# Mutating an antibody against an acyl-CoA thioesterase

The target is an acyl-CoA thioesterase from an Actinomycetota bacterium.

Target sequence: MYVARVALRWSDMDALGHINNSEYLRYLEQARIEFLADAAAAGVRREAGLLVARHEVDYRKPMPYRREPVEIATWVDKIGTTSFTFGHEVIADEVVHARARTVIVCIDEQSRPTPVPTSLRKHLEGFTR

Starting Fv, with heavy chain (HC) and light chain (LC) each numbered sequentially: VH: QVQLVQSGAEVKKPGESVKVSCKASGYLYDSFLIHWVRQAPGQGLEWMGWIKISDGETQYNEKFKGRVTITADKSTSTAYMELSSLRSEDTAVYYCARLMEYEAYWGQGTTVTVSS VL: DIQMTQSPSSLSASVGDRVTITCKASQNINDYLAWYQQKPGKAPKLLISSANELQSGVPSRFSGSGSGTDFTLTISSLQPEDFATYFCQQNDEYPYTFGQGTKVEIK

In silico complex, binder last:
């Protein structure tokens, strides 16, 4: 399991004083970027484009603004032929504020689905459940 | 793997204090909390409070009204629970635990016996 | 504090029996309800989180249901290893509180 730390912004709050649900997708994106950057640092080569095809998000307890970063757990839920699915939990002080799944499709230069590159697949296998 | 290892059993007299340790390993989060929960013989479980190892922040069950003190040593990843002014009704197994919404990890328990 | 009322306090059953244990919260806790199994001399073991989510490695004969204030743990076909004490616990708000337990014994 991979853990990213993502800072909140005061302006992320809605009129009710909690983090706006729409902002969770931005936090998940940041965690995904950090996962992929660490994959590159571990030797995974950039051989395909990556396209988000789907998000599924369950919002748990409302999240107040906090100055400390939230922690985003990321794992690989499924690896298909041309796609893979991240699982996520958005966590503050062991409270899960959201659970999510994000489907990523690997694409070629013509934006057509292509097989998950071997180096990426091998890296993703280290984070499966 | 999260693992919680507690100090050994203690025998105390009324009015004394006891301090139980809990060494944590295998955690990934900065907001790692150690909860303390006790269980008297033949009774249910009772939440006492928690500490965040990284910064020492605590929350206590009001029932214990200043008799419990929870501390941590960040350098050894160890939490401590001290219960003062012991009475016979404090005889229990004391657990440290990590209690997340979808996961729970428990120490092996520490038996504290208070008898005259 | 949220009071958790569990029933029955004990029951006797035979291998193969269907067992049902109930838990009632003194206020709405949505689905913030866990079920634990505890055997003598052992720490509690988490069976079910969020009222109905079975933990990894827990047999499918265990199931949980309910939301709000009324919750149920069901063991569809009791096995010899299931003779234990079962607790519900709310994790909606502090202080976390537990039911008093249900002891499941051999008939």
């Amino acid at each position: 399991m991979y853990v990213a730390r993502v800072a909140l912004r005061w302006s992320d709050m809605d009129a009710l004083g909690h983090i706006n649900n729409s902002e969770y997708l931005r936090y998940l994106e940041q965690a995904r970027i950090e996962f992929l950057a660490d994959a590159a640092a571990a030797g995974v080569r950039r051989e395909a484009g990556l396209l988000v095809a789907r998000h599924e998000v369950d919002y748990r307890k409302p999240m107040p603004y906090r100055r400390e970063p939230v922690e985003i757990a990321t794992w690989v839920d499924k690896i298909g032929t041309t796609s893979f699915t991240f699982g996520h939990e958005v966590i503050a002080d062991e409270v899960v504020h959201a659970r999510a799944r994000t489907v990523i499709v690997c694409i070629d230069e013509q934006s057509r689905p292509t097989p998950v590159p071997t180096s990426l697949r091998k890296h993703l296998e280290g984070f499966t459940r | 793997q999260v693992q919680l290892v507690q100090s050994g059993a203690e025998v105390k007299k009324p009015g004394e204090s006891v301090k139980v340790s809990c060494k944590a390993s295998g955690y990934l989060y900065d907001s790692f909390l150690i909860h303390w929960v006790r269980q008297a013989p033949g009774q249910g479980l009772e939440w006492m409070g928690w500490i965040k190892i990284s910064d020492g922040e605590t929350q206590y069950n009001e029932k214990f009204k200043g008799r419990v003190t929870i501390t941590a040593d960040k350098s050894t990843s160890t939490a401590y629970m001290e219960l003062s002014s012991l009475r016979s009704e404090d005889t229990a197994v004391y657990y440290c635990a990590r209690l997340m919404e979808y996961e729970a990890y428990w120490g092996q328990g520490t038996t504290v016996t208070v008898s005259s | 504090d949220i009071q958790m009322t569990q029933s029955p306090s004990s029951l006797s059953a035979s291998v193969g029996d269907r067992v049902t244990i109930t838990c009632k919260a003194s206020q709405n806790i949505n689905d913030y309800l866990a079920w634990y199994q505890q055997k003598p001399g052992k720490a509690p073991k988490l069976l079910i989180s969020s009222a109905n989510e079975l933990q990894s490695g827990v047999p499918s004969r265990f199931s949980g249901s309910g939301s709000g204030t009324d919750f149920t743990l069901t063991i569809s076909s009791l096995q010899p290893e299931d003779f234990a004490t079962y607790f519900c616990q709310q994790n909606d708000e502090y202080p976390y509180t537990f039911g008093q337990g249900t002891k499941v014994e051999i008939k």

All structures and binding changes here come from computational predictions of each variant's interface, not from measurements.

## HC D to K at position 30 and Y to F at position 102

What happens when CDR-H1 reverses a charge and CDR-H3 loses a hydroxyl? The mutant is predicted to be neutral, so the starting design remains the parent sequence. HC K30 gives up the salt bridge to target R5 but removes a negative charge beside target E71, effects that may cancel. HC F102 loses a hydrogen bond to target R60 while still packing against V96 and R99.

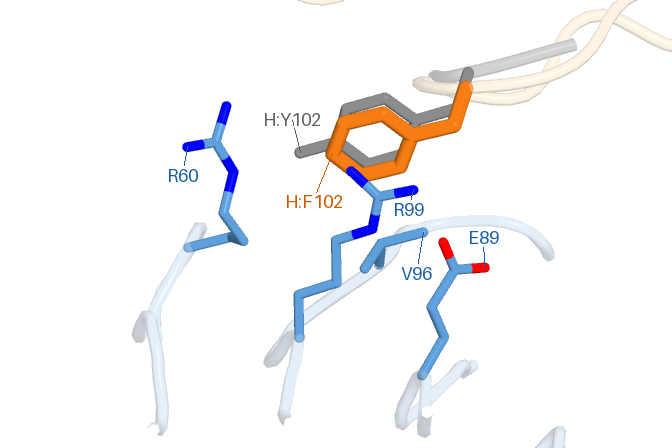
HC Y to F at position 102 near target R60, V96 and R99, with the old side chain gray, the new one orange and target residues blue. The close-ups each come from a single predicted structure, whose polar contacts are dashed; some don't hold up in repeat predictions, and the text doesn't count them.

## HC Y to F at position 102

How does this mutation fare alone? Predicted affinity is essentially unchanged, and the parent sequence stays. The ring again rests on target V96 and R99, suggesting that the missing hydrogen bond to R60 contributes little.

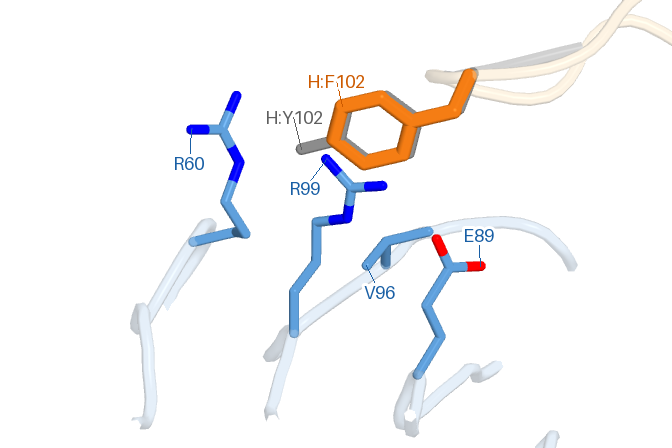
HC Y to F at position 102 beside target R60, V96 and R99.

## HC D to K at position 30 and F to L at position 32, LC Y to F at position 32

What if both CDR-H1 and CDR-L1 change? This mutant is predicted to improve binding and becomes the parent sequence. HC K30 again loses the salt bridge to target R5 and relieves the like-charge pairing with E71. HC L32, like the F before it, only grazes target E94, while HC L33 shifts its packing from target E94 to D93. LC F32 still lies against target R60 and K61, without the hydrogen bond to K61's backbone. These contacts do not clearly explain the gain, and no one mutation can take the credit.

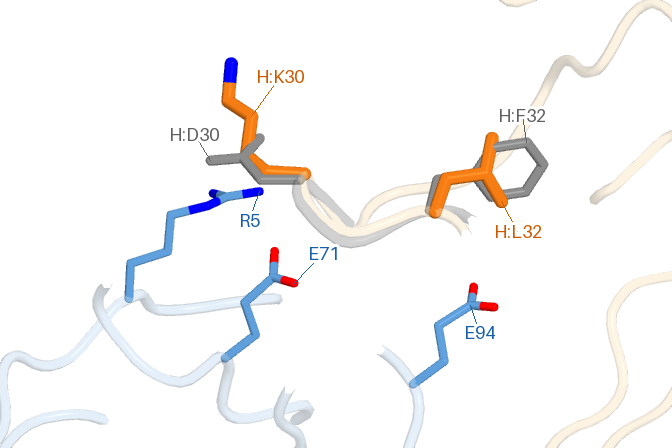
HC D to K at position 30 and F to L at position 32, with target R5, E71 and E94.

## HC R to T at position 98 and Y to R at position 102

Can an arginine move along CDR-H3? Predicted affinity decreases, and the mutant is set aside. HC T98 cannot replace the salt bridge to target E94, and HC L33 loses its backbone hydrogen bond to that residue. HC R102 forms a salt bridge with target E89, but leaves R60 and V96 and sits near the positive R99 and R129. The new charge pair probably cannot offset these costs.

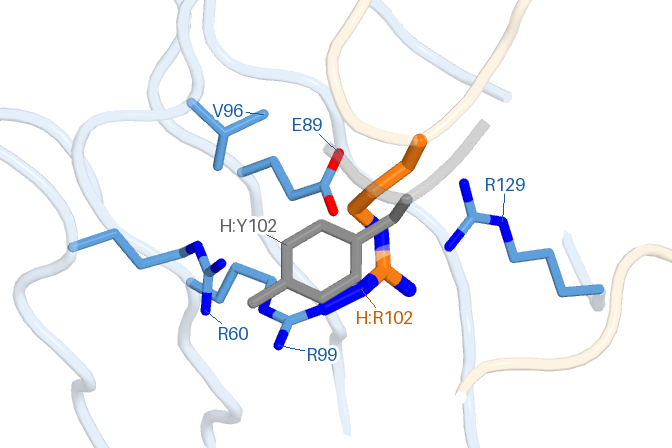
HC Y to R at position 102 among target R60, E89, V96, R99 and R129.

## HC L to F at position 33 and Y to K at position 102, LC S to G at position 50

How do changes in CDR-H1, CDR-H3 and CDR-L2 combine? They are predicted to be strongly deleterious and are dropped. No reliable binding mode emerges, so only the old contacts offer clues. A bulkier HC F33 might crowd target D93 and E94, and HC K102 would bring positive charge toward target R60 and R99. LC S50 had only brushed target R60.

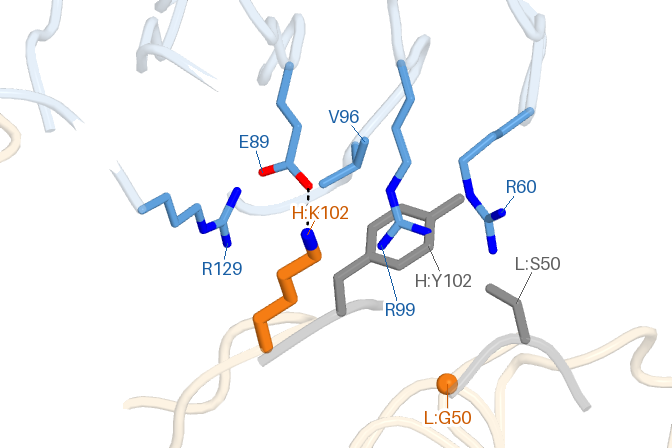
HC Y to K at position 102 and LC S to G at position 50, with target R60, V96 and R99.

## HC Y to Q at position 29 and E to D at position 101, LC D to G at position 92

What follows from replacing a ring and two acids? The mutant is a far poorer predicted binder, with no dependable placement on the target, and is discarded. In the parent sequence, HC Y29 covers target V3, E71, A73 and I91, a mostly nonpolar patch that may suit glutamine poorly. The shorter HC D101 might not reach target R60, and LC G92 cannot keep the salt bridge to target K61. Any of these could matter.

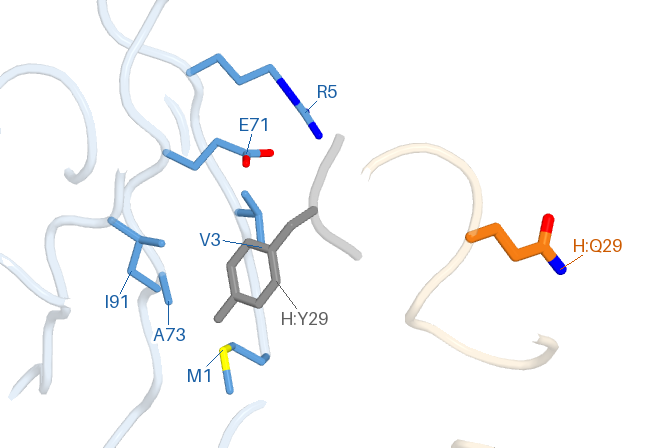
HC Y to Q at position 29, overlaid on the parent sequence's pose near target V3, E71, A73 and I91.

## LC S to W at position 50 and E to D at position 53

Does CDR-L2 accept a large ring and a shorter acid? The pair is predicted to impair binding severely, so the parent sequence stands. The complex cannot be modelled with confidence. Tryptophan may not fit where LC S50 skimmed target R60, and shortening LC E53 could strain its salt bridge to target R99.

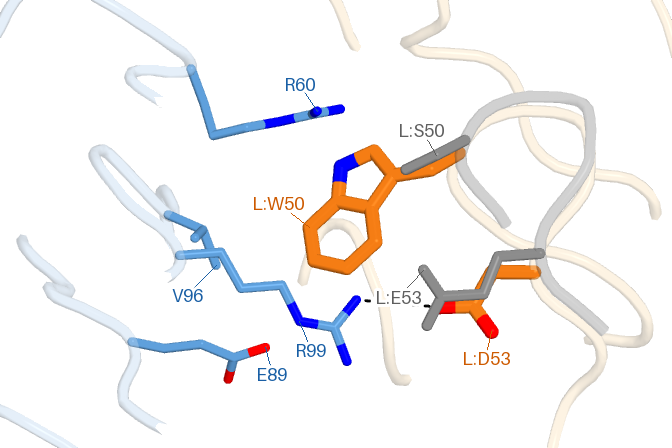
LC S to W at position 50 and E to D at position 53, with target R60 and R99.

## HC Y to M at position 102, LC F to Y at position 32

What about a flexible side chain in CDR-H3 and a restored tyrosine in CDR-L1? Together they are predicted to diminish binding, and neither is kept. HC M102 packs against target R60 and R99 but loses the V96 contact that both Y and F make, along with the hydrogen bond to R60. LC Y32 does not recover its hydrogen bond to target K61. A ring may fill HC position 102 better, although the LC reversal could also contribute.

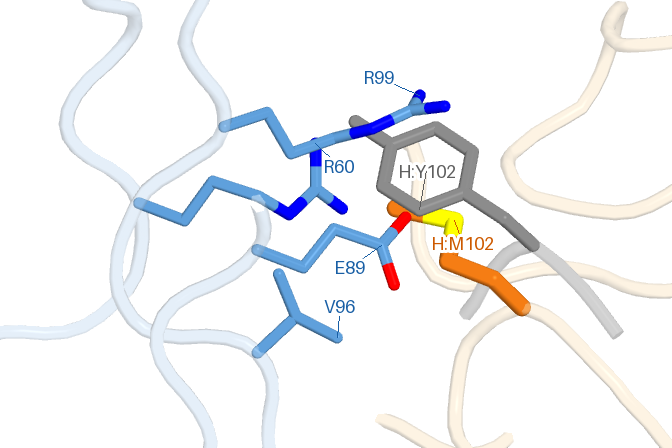
HC Y to M at position 102 beside target R60, V96 and R99.

## HC L to P at position 33

How does proline behave here in CDR-H1? Predicted affinity decreases sharply, and the mutation is rejected. HC L33 packs against target D93 and hydrogen-bonds to E94 through its backbone. Proline has no amide hydrogen and restricts backbone shape, so it plausibly disrupts that bond, though the mutant yields no trustworthy complex to check.

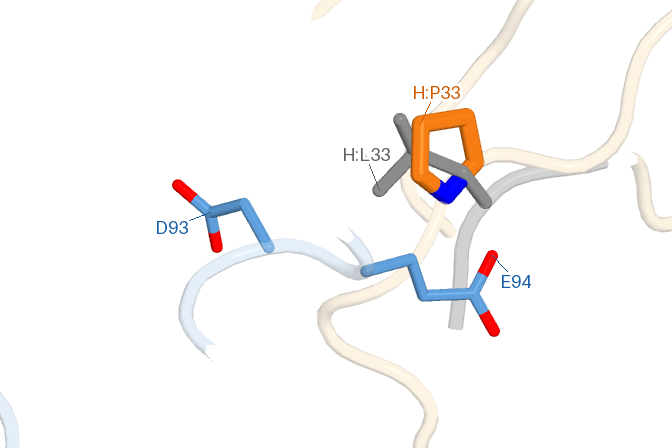
HC L to P at position 33, overlaid on the parent sequence's pose near target D93 and E94.

## LC E to W at position 53

Can a ring stand in for this CDR-L2 acid? The mutation is predicted to be deleterious and is not retained. LC W53 packs against target R99 where glutamate formed a salt bridge. Even with a new salt bridge between HC E103 and target R129, the exchange suggests that R99 prefers a charged partner here.

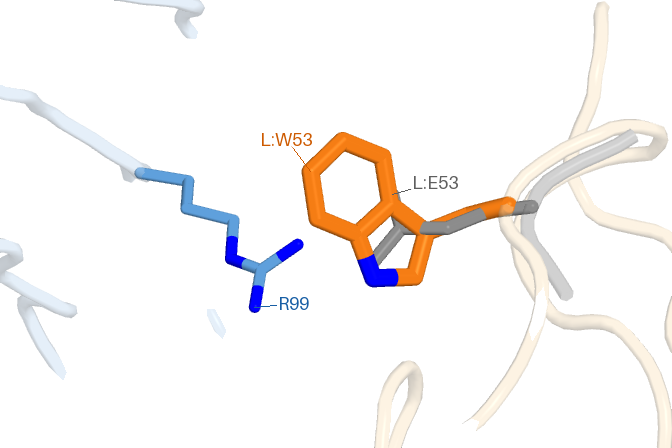
LC E to W at position 53 beside target R99.

## HC Y to G at position 29, LC D to S at position 31

What if CDR-H1 loses a side chain and CDR-L1 a charge? This mutant is a much poorer predicted binder and is abandoned, with its position on the target unresolved. HC G29 offers no side chain to the patch around target V3 and I91, and LC S31 cannot form the salt bridge to target R60. Their effects cannot be separated.

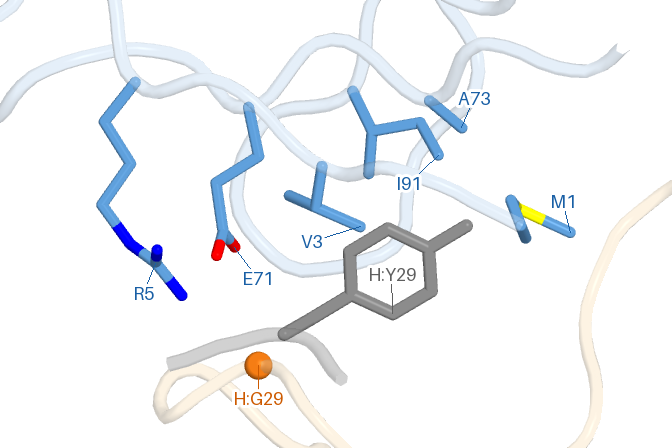
HC Y to G at position 29, overlaid on the parent sequence's pose near target V3, E71, A73 and I91.

## HC Y to T at position 29, LC D to P at position 31 and S to G at position 50

How do threonine, proline and glycine fare together? They are predicted to diminish binding greatly, leaving the parent sequence in place. Again no convincing complex forms. HC T29 would bring a hydroxyl to the patch around target V3, while LC P31 removes a salt bridge to target R60 and may distort CDR-L1. LC G50 could loosen the neighbouring loop.

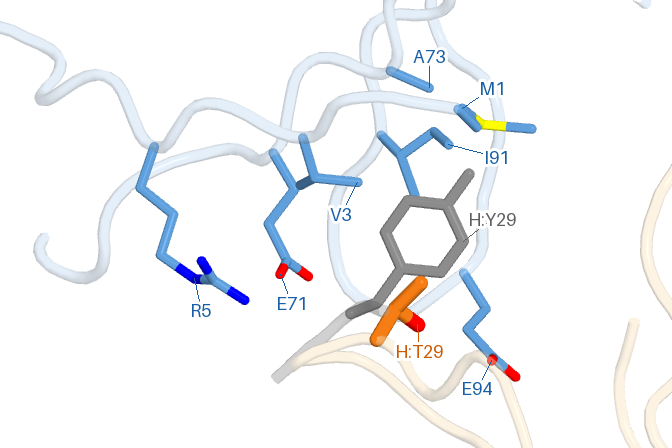
HC Y to T at position 29, overlaid on the parent sequence's pose near target V3, E71, A73 and I91.

## LC D to T at position 31

Does this CDR-L1 position need its charge? The mutation is predicted to be neutral, and the parent sequence is unchanged. LC T31 replaces the salt bridge to target R60 with a hydrogen bond, which apparently suffices. Charge loss here is therefore unlikely to be the whole explanation for the two preceding results.

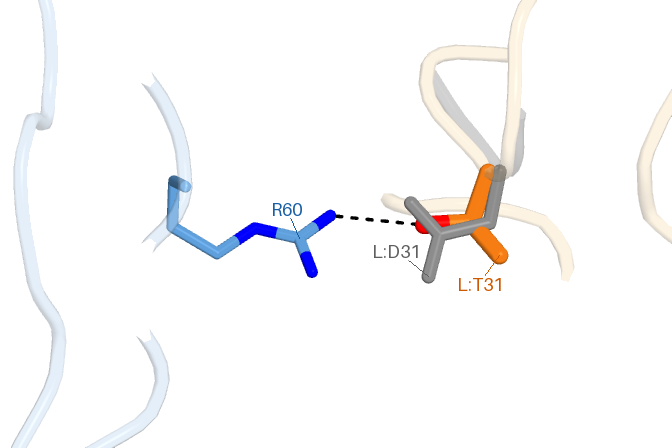
LC D to T at position 31 beside target R60.

## HC Y to V at position 29

What does a small, nonpolar side chain do here in CDR-H1? Predicted affinity increases, making this mutant the parent sequence. HC V29 keeps contact with target V3 and E71 but lets go of A73 and I91. Elsewhere, HC L33 regains packing on target E94 and HC K52 forms a salt bridge with target E68, although two hydrogen bonds disappear and HC K30 lies close to the like-charged target R5. A compact hydrophobic residue may let the loop settle better. Q, G and T lack that character, but each came with other mutations.

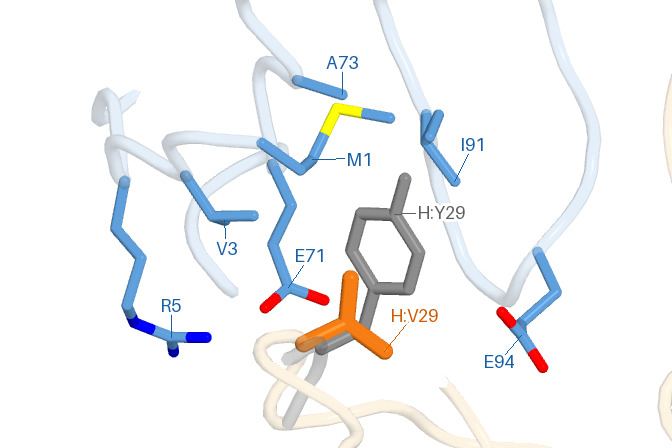
HC Y to V at position 29 near target V3, E71, A73 and I91.

## HC L to A at position 33 and M to I at position 100

Can the two hydrophobic residues beside target E94 be reshaped? The mutant is predicted to impair binding heavily and is not carried forward. HC A33 loses both the packing on target D93 and the backbone hydrogen bond to E94. In CDR-H3, HC I100 keeps target I91 but trades E94 for V96. The antibody shifts, and CDR-H1 loses contacts with target V3 and E71, suggesting that the hold on the D93–E94 loop helps position the interface.

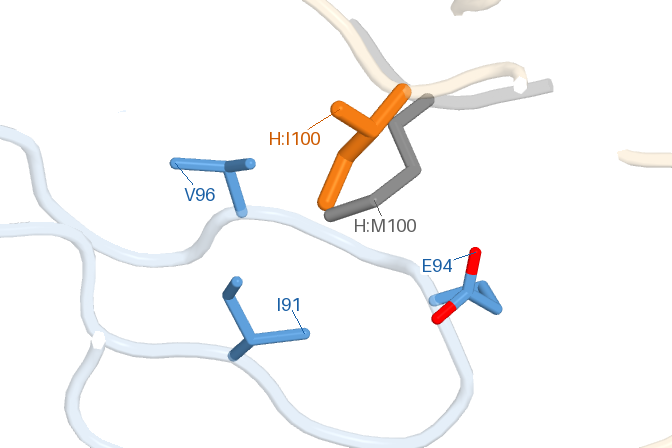
HC M to I at position 100 among target I91, E94 and V96.

## HC L to P at position 28 and V to Y at position 29

What if tyrosine returns to CDR-H1 beside a proline? This is a poorer predicted binder, so the parent sequence holds. HC P28 keeps target M1 but loses V3. HC Y29 spreads across target M1, V3, E71, A73 and I91, yet the broader contact does not rescue the mutant. That agrees with the earlier preference for valine, though proline may share the blame.

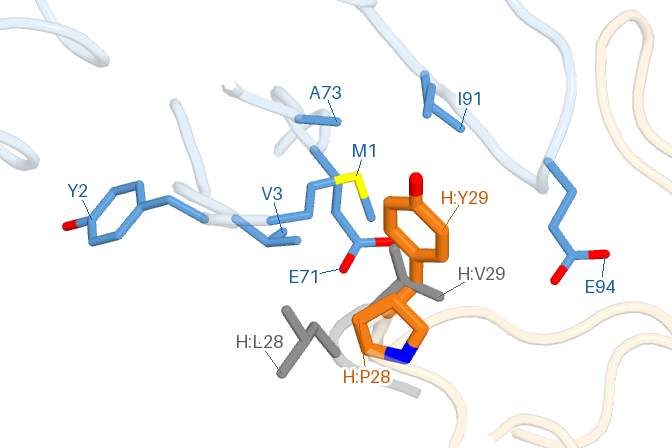
HC L to P at position 28 and V to Y at position 29, with target M1, V3, E71, A73 and I91.

## HC S to E at position 31 and I to L at position 53

How does an acid in CDR-H1 pair with a conservative change in CDR-H2? The combination is predicted to boost binding and is adopted. HC E31 keeps the backbone hydrogen bond to target E71 and adds a salt bridge to R66. This may outweigh its proximity to the acidic target E71 and D93, and the loss of the salt bridge from HC K52 to target E68. Neither I nor L at HC position 53 contacts the target consistently, but an indirect contribution remains possible.

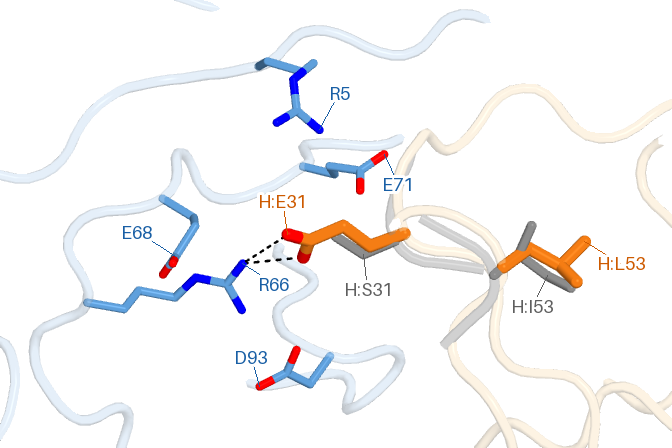
HC S to E at position 31 and I to L at position 53, with target R66, E68, E71 and D93.

## The resulting design and what the target wants

That mutant is the best overall, a far better predicted binder than the starting design, with a confidently modelled interface. It carries HC V29, K30, E31, L32 and L53, plus LC F32.

Final sequence: VH: QVQLVQSGAEVKKPGESVKVSCKASGYLVKELLIHWVRQAPGQGLEWMGWIKLSDGETQYNEKFKGRVTITADKSTSTAYMELSSLRSEDTAVYYCARLMEYEAYWGQGTTVTVSS VL: DIQMTQSPSSLSASVGDRVTITCKASQNINDFLAWYQQKPGKAPKLLISSANELQSGVPSRFSGSGSGTDFTLTISSLQPEDFATYFCQQNDEYPYTFGQGTKVEIK

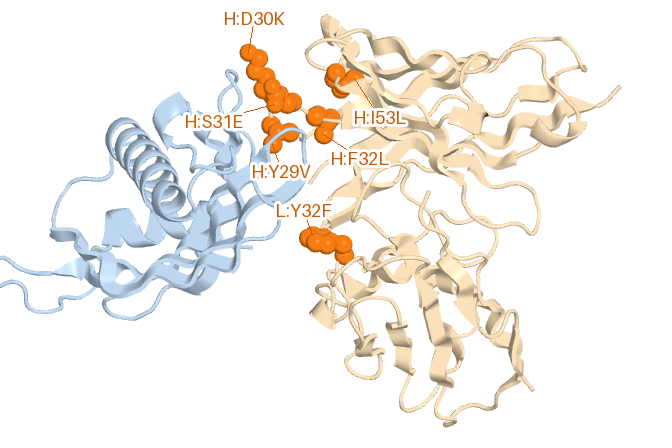
The whole final complex, with the target pale blue, the binder pale orange and side chains that differ from the start as orange spheres.

The predictions favor hydrophobic CDR-H1 residues against target M1 and V3: leucine at HC position 28 and a compact valine at 29. Backbone hydrogen bonds from HC positions 30 and 31 hold target E71, and the best design adds an acid at 31 that reaches R66. Around the target's acidic D93–E94 loop, they favor keeping HC L33 and M100 for packing, with HC K52 and R98 supplying positive charge.

On the target's basic side, the favored design pairs HC E101 with R60, LC D92 with K61 and LC E53 with R99, and lays LC F32 against R60 and K61. An aromatic ring, Y or F, suits HC position 102, and either D or T serves at LC position 31.

The clearest mutations to avoid are proline at HC position 33 and tryptophan at LC position 53, each predicted to impair binding on its own. Less certainly, because they appear only in combinations, the predictions disfavor positive charge at HC position 102, glycine or polar residues at HC position 29, resizing HC L33, and bulk at LC position 50.